# Designing a minibinder for a bacterial Aha1-like domain

The target is a bacterial Activator of Hsp90 ATPase homologue 1/2-like C-terminal domain-containing protein.

Target sequence: MANPTEGTHRMSIRRKMPAAREVVYEAWIDPQGIREWMCPGDVTSAEAVLDVRVGGSYRIVMKGKERDHVHTGVYQVVEPNAKLVFTWTQEGNDVTTLVTVEFLAHGNESELVLTHERFTKPDVAKRYESGWGTIAEKLSSYLVHRGRHVVPAQSQPK

Starting binder: MSLEDFDEFVRLLRARFATAADRVRYLRRRVRAYQRQWKRPDVRAQYGEIARVLASGDGEAVLERALALGRELVQYINENIPPPPFSDQ

Co-folded model of the target and the binder:
């Protein structure tokens, strides 16, 4: 039986990424990149301060049109190039959720698997699924356009 | 946030803290944190009113007035402002 103070709803997405998993992992721990790609909805910039280690905390300020959305949490698992697990709380809210991000090798590319769980309401989980889907698309675009594996002589910008 | 979610928040707040004074103290910090996140002057002003009520004392009458204003603000936001950025449905 579930703990009555924890949410029981979750979402998951799975997306192919146009880069090796090491490059995708680095994008998840690089505040400069996060600024550009971790931007759902009307968010135009995501300002991040990260302490990427087990027990380290992070703060991400997503700059929206009507308001900023501030998310904080603590890293529970840090497996370089393979896996991140961190808590996720919107500042001023008492509900803490959990995000698991897995970076799976797929030839010279990779697959991102993200699970977000412990939501107290299913409609919130559904909104997060849509939001993370948008973020994953922006991450994919960011990886292509920034060219972390681009061979300079044959690359075309998009 | 639905009004049902707000009412559940109030129930949990009362369960988490034993006295009106502790509940008021908690709300003072939370209200200011939310106010700082908003860019809309109308929402900021309403959080400001709640903050002023919370600053006037720490008894049950102060708590009840602040929660009533909070409920009104939740309704106002729901009726006038698009849902959070992770929502698209």
């Amino acid at each position: 039986m579930a703990n009555p103070t924890e949410g029981t709803h979750r979402m998951s997405i799975r997306r192919k990424m146009p880069a090796a998993r090491e490059v995708v992992y680095e994008a998840w721990i690089d505040p400069q990149g996060i600024r550009e790609w971790m931007c759902p909805g009307d968010v135009t910039s995501a300002e991040a301060v990260l302490d990427v280690r087990v027990g380290g905390s992070y703060r991400i300020v997503m700059k929206g049109k009507e308001r900023d959305h501030v998310h904080t949490g603590v890293y529970q698992v840090v497996e370089p190039n393979a896996k991140l697990v961190f808590t996720w709380t919107q500042e001023g809210n008492d509900v803490t959720t959990l995000v698991t991000v897995e970076f799976l090798a797929h030839g010279n590319e990779s697959e991102l698997v993200l699970t977000h769980e412990r939501f107290t309401k299913p409609d919130v989980a559904k909104r997060y699924e849509s939001g993370w889907g948008t973020i994953a698309e922006k991450l994919s675009s960011y990886l292509v356009h920034r060219g972390r594996h681009v061979v300079p002589a044959q690359s075309q910008p998009k | 946030m639905s009004l049902e979610d707000f009412d559940e928040f109030v129930r949990l707040l009362r369960a988490r803290f034993a006295t009106a004074a502790d509940r008021v103290r908690y709300l003072r910090r939370r209200v200011r944190a939310y106010q700082r996140q908003w860019k809309r002057p109308d929402v900021r002003a309403q959080y400001g009113e709640i903050a002023r009520v919370l600053a006037s004392g720490d008894g049950e009458a102060v708590l009840e007035r602040a929660l009533a204003l909070g409920r009104e603000l939740v309704q106002y936001i729901n009726e006038n402002i698009p849902p959070p950025p992770f929502s698209d449905q």

All structures and binding effects here are computed rather than measured.

## The binder's first two helices and its loops

Q: Are the binder mutations R16Y, W38Y and K39E predicted to strengthen or weaken binding?

A: To weaken it. They replace two positive charges and shrink an aromatic ring system, in helix 1 and the loop after helix 2. Neither this design nor the start can be placed reliably on the target, so contacts offer no explanation.

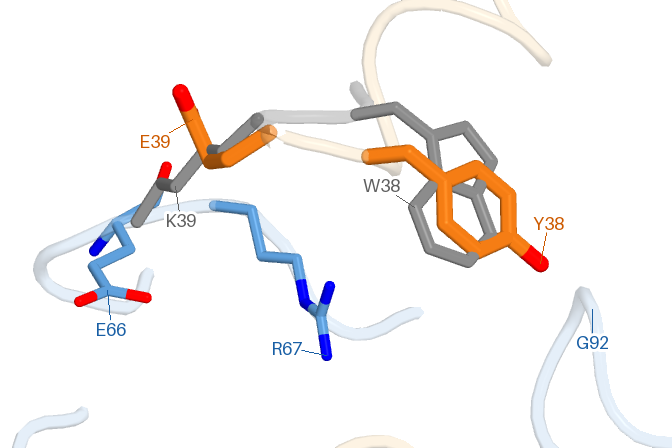
K39E and W38Y near target E66, R67 and G92, with the old binder laid onto the new pose (old side chains gray, new ones orange, target residues blue). Only one of the repeated predictions is pictured each time, with dashes for its possible hydrogen bonds; the discussion ignores those that don't recur across predictions.

Q: What do R30H, Q37E and F86V do to the interaction?

A: They are predicted to loosen it. Two sit in helix 2, and F86V removes a ring from the tail loop. The binder's placement remains too uncertain to say why.

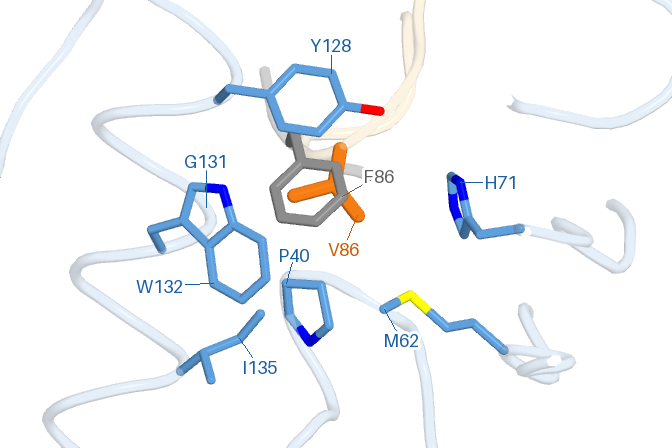
F86V with target P40, M62, H71, Y128 and W132.

Q: Which way does binding move with L12E and Q35H?

A: Sharply upward, in the prediction, and the binder now has a well-defined pose. Neither E12 in helix 1 nor H35 in helix 2 touches the target consistently, so the benefit may be indirect. Both are kept in what becomes the best design so far.

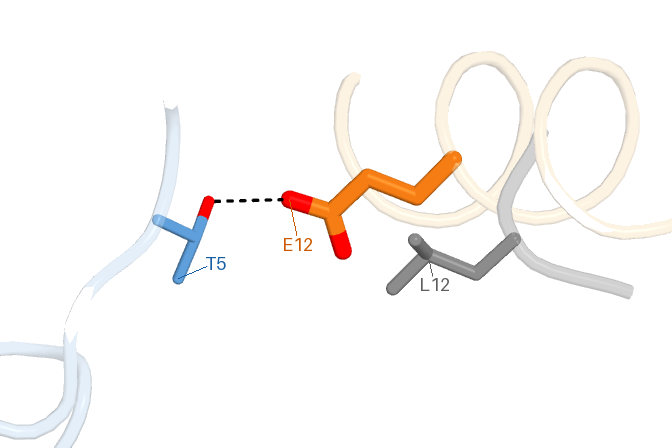
L12E with target T5.

Q: What do R36Y and Q37D do to the strength of the complex?

A: They weaken it greatly in the model, and the pose becomes unreliable. In helix 2, R36 only grazes target E91, but Q37 hydrogen-bonds to target R67 and the backbones of D68 and E91, and rests against V70. A shorter, negative aspartate probably fits this network poorly, though R36Y may contribute.

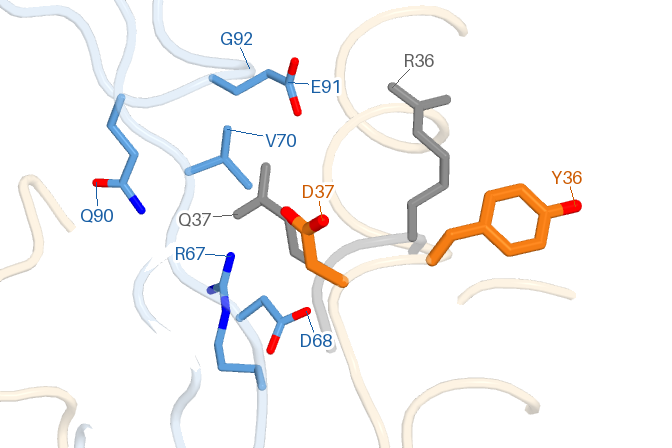
Q37D and R36Y with target R67, D68, V70 and E91.

## The tail and the loop after helix 2

Q: Do E8Y and F86Y improve binding?

A: No, predicted binding gets worse. In helix 1, E8Y trades a salt bridge to target K121 for contact with T5. F86 sits in a largely hydrophobic pocket of target P40, M62, W88, Y128, G131, W132 and I135. Tyrosine leaves much of that lining and hydrogen-bonds to target D42 and H69, suggesting its hydroxyl prefers more polar surroundings.

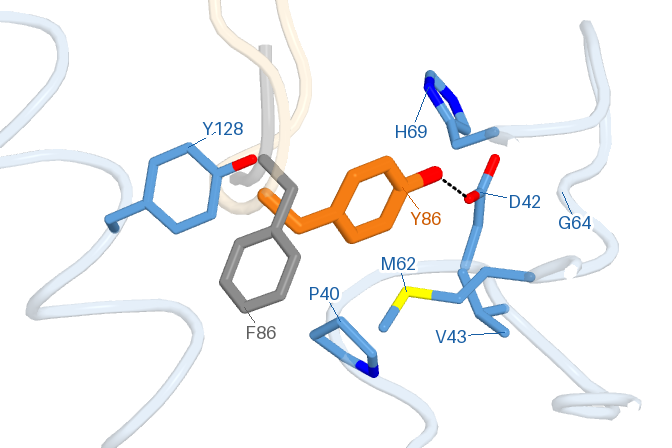
F86Y with target P40, D42, M62, H69 and Y128.

Q: Do R30N, W38I and S87K weaken binding?

A: Yes, severely by prediction, and no dependable pose remains. Beforehand, R30 rests on target G92, W38 covers target E66 and R67, and S87 brushes target R127 and its neighbors. Losing the broad ring or bringing a positive charge near that arginine could each be costly.

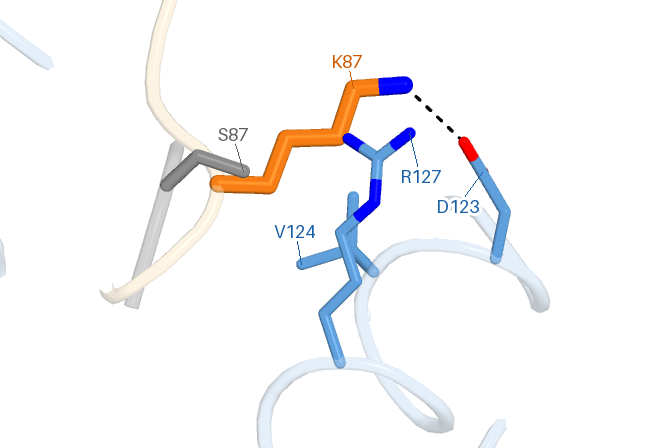
S87K with target D123, V124 and R127.

Q: Is the K39R, P84A design predicted to bind more strongly or more weakly?

A: More strongly. Like lysine, R39 forms a salt bridge with target D68 and hydrogen-bonds to the backbones of G64 and E66. It gives up packing on E66 but adds a bond to the R67 backbone, plausibly helped by arginine's extra donors. In the tail, P84A exchanges contact with target H69 for a backbone hydrogen bond to R127. Either could account for the gain, and both carry forward.

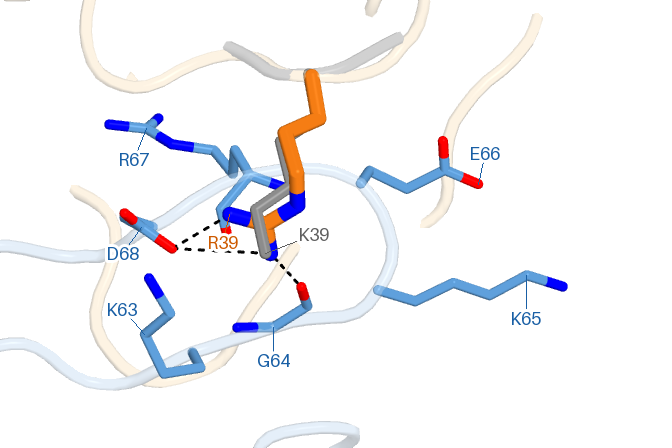
K39R with the target stretch from K63 to D68.

Q: How do R30L, R39K and P41A affect the interaction?

A: They loosen it greatly in the model. K39 loses the bond to target R67's backbone, L30 settles on target G92, and position 41 in helix 3 has no steady contact either way. These small shifts don't explain so large a drop.

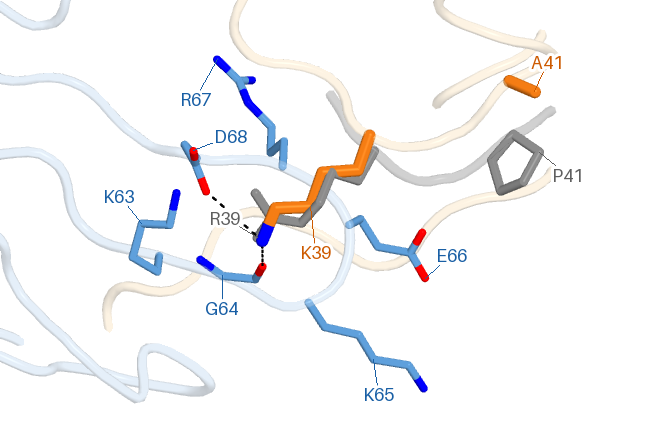
R39K and P41A with target K63 through D68.

Q: In which direction do Y26V, W38Q and F86W move binding?

A: Steeply downward, as predicted. In helix 2, Y26 touches target M1 and D94 and hydrogen-bonds to the latter, while valine does neither. Q38 only skims target E66 and R67. W86 keeps the pocket contacts and adds target H71, so the two lost aromatics look the likelier cause.

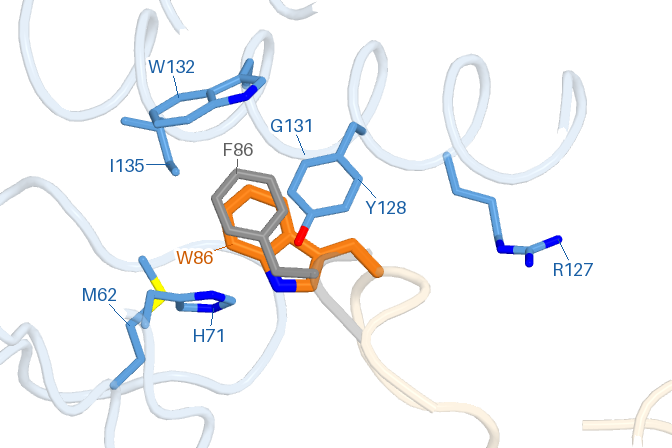
F86W with target M62, H71, Y128, W132 and I135.

Q: What do R39P and A84V do to the complex?

A: They are expected to weaken it greatly. Proline has neither a charge nor a backbone NH, and position 39 loses its hydrogen bonds and its salt bridge to target D68, keeping only contact with R67. Binder R40 also loses its backbone bond to target E66, and V84 no longer bonds to target R127.

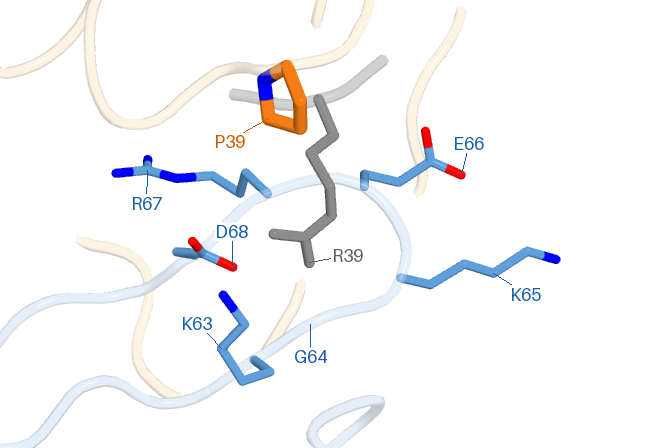
R39P with target K63 through D68.

## Polar and aromatic contacts around the interface

Q: Do E8R, R16V and Y26F improve binding?

A: No, the model has it getting worse. The two helix 1 mutations remove salt bridges, from E8 to target K121 and from R16 to target D94. F26, lacking the hydroxyl, loses hold of target M1 and D94. New helix 2 contacts with target E91 and G92 apparently don't compensate.

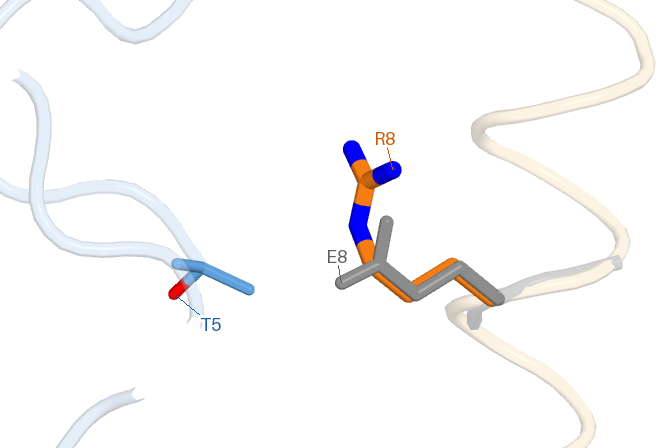
E8R near target T5, with the old binder laid onto the new pose.

Q: Do Y26N, F86W and D88Q weaken binding?

A: Yes, they are predicted to. N26 still hydrogen-bonds to target D94 but lacks the ring's packing, and Q88 loses a backbone bond to target Q90. This time W86 misses target M62, W88, W132 and I135, so the larger ring seems an inconsistent fit for the pocket.

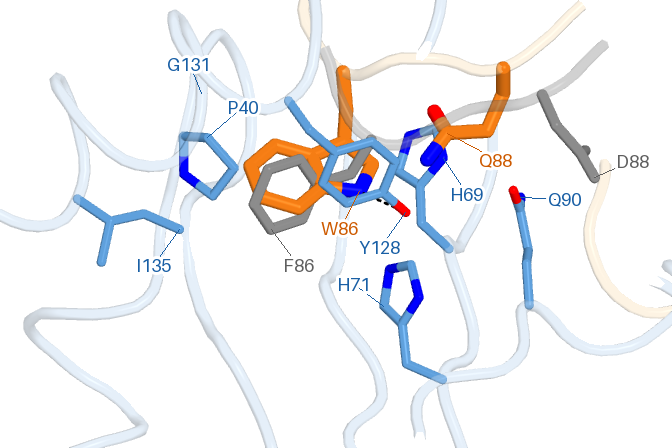
F86W and D88Q with target P40, H71, Q90, Y128 and G131.

Q: Are Y34Q, W38E and P85K predicted to strengthen or weaken binding?

A: To weaken it considerably. Q34 in helix 2 gains a hydrogen bond to target R67, but E38 hardly reaches target E66 and R67, and K85 leaves target P40 and G41. Binder R39 and D88 each lose a hydrogen bond too, suggesting that the two rings help seat their loops.

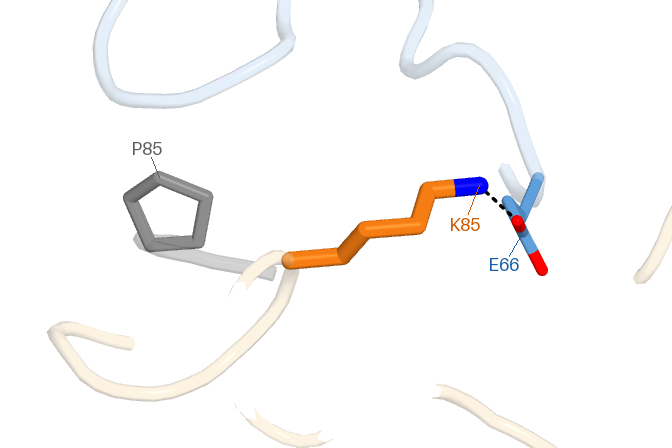
P85K near target E66, with the old binder laid onto the new pose.

Q: What do D5N, W38Y and R39K do to the interaction?

A: They loosen it in the prediction. Neutral N5 in helix 1 escapes the like charge of target D123 but forfeits a salt bridge to K121. The smaller Y38 covers target R67 without E66, K39 again misses the R67 backbone, and binder R40 loses its backbone bond to target E66.

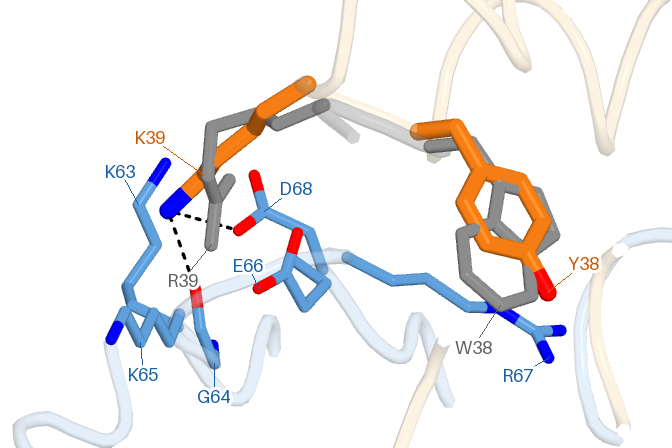
R39K and W38Y with target K63 through D68.

Q: Which way does binding go with R30S, R32A and G70L?

A: Upward, by prediction, so all three are kept. R30 only brushes target G92 and N93, whereas the small serine hydrogen-bonds to G92's backbone. Binder Y34 also settles on G92, though Y26 loses its hydrogen bond to target D94. A32 in helix 2 and L70 in helix 4 make no steady target contact and might stabilize their helices. The credit can't be divided among them.

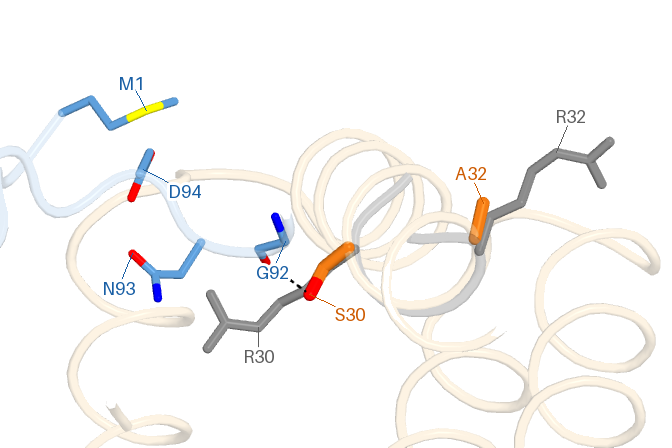
R30S and R32A with target M1, G92, N93 and D94.

## What this target wants

The best design overall carries L12E, R30S, R32A, Q35H, K39R, G70L and P84A. It has a confidently modelled interface and is predicted to bind far better than the start.

Final binder: MSLEDFDEFVRELRARFATAADRVRYLRRSVAAYHRQWRRPDVRAQYGEIARVLASGDGEAVLERALALLRELVQYINENIPPAPFSDQ

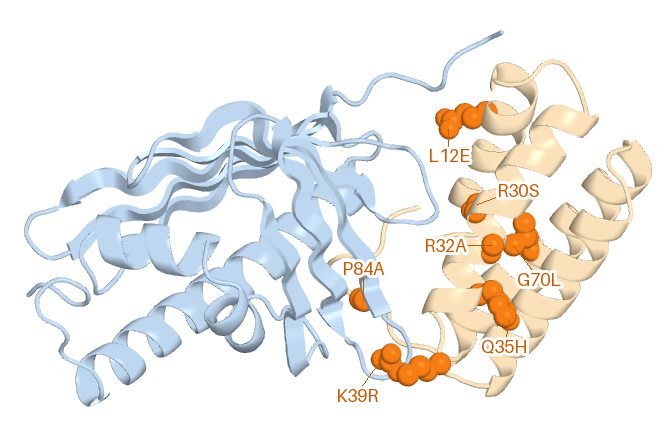
The final complex, with the target pale blue, the binder pale orange and side chains that differ from the start as orange spheres.

Every design changes several residues, so preferences at single positions are inferences. The predictions favor phenylalanine at binder position 86 for the hydrophobic pocket, with proline before it. Along target G64 to V70, they favor glutamine at 37, a broad tryptophan at 38, and arginines at 39 and 40, which combine backbone hydrogen bonds with salt bridges to target D68 and E66.

At the edges, they favor acidic binder residues at 5 and 8 for target K121, binder R16 and Y26 for target D94, and a small hydrogen-bonding residue at 30 for target G92. E12 and H35 are worth keeping together despite their lack of steady contacts.

Designs fare worse in the predictions when they include proline or lysine in place of R39, an acid at 37, a smaller side chain at 38, a replacement for Y26 or F86, or the loss of helix 1's salt bridges.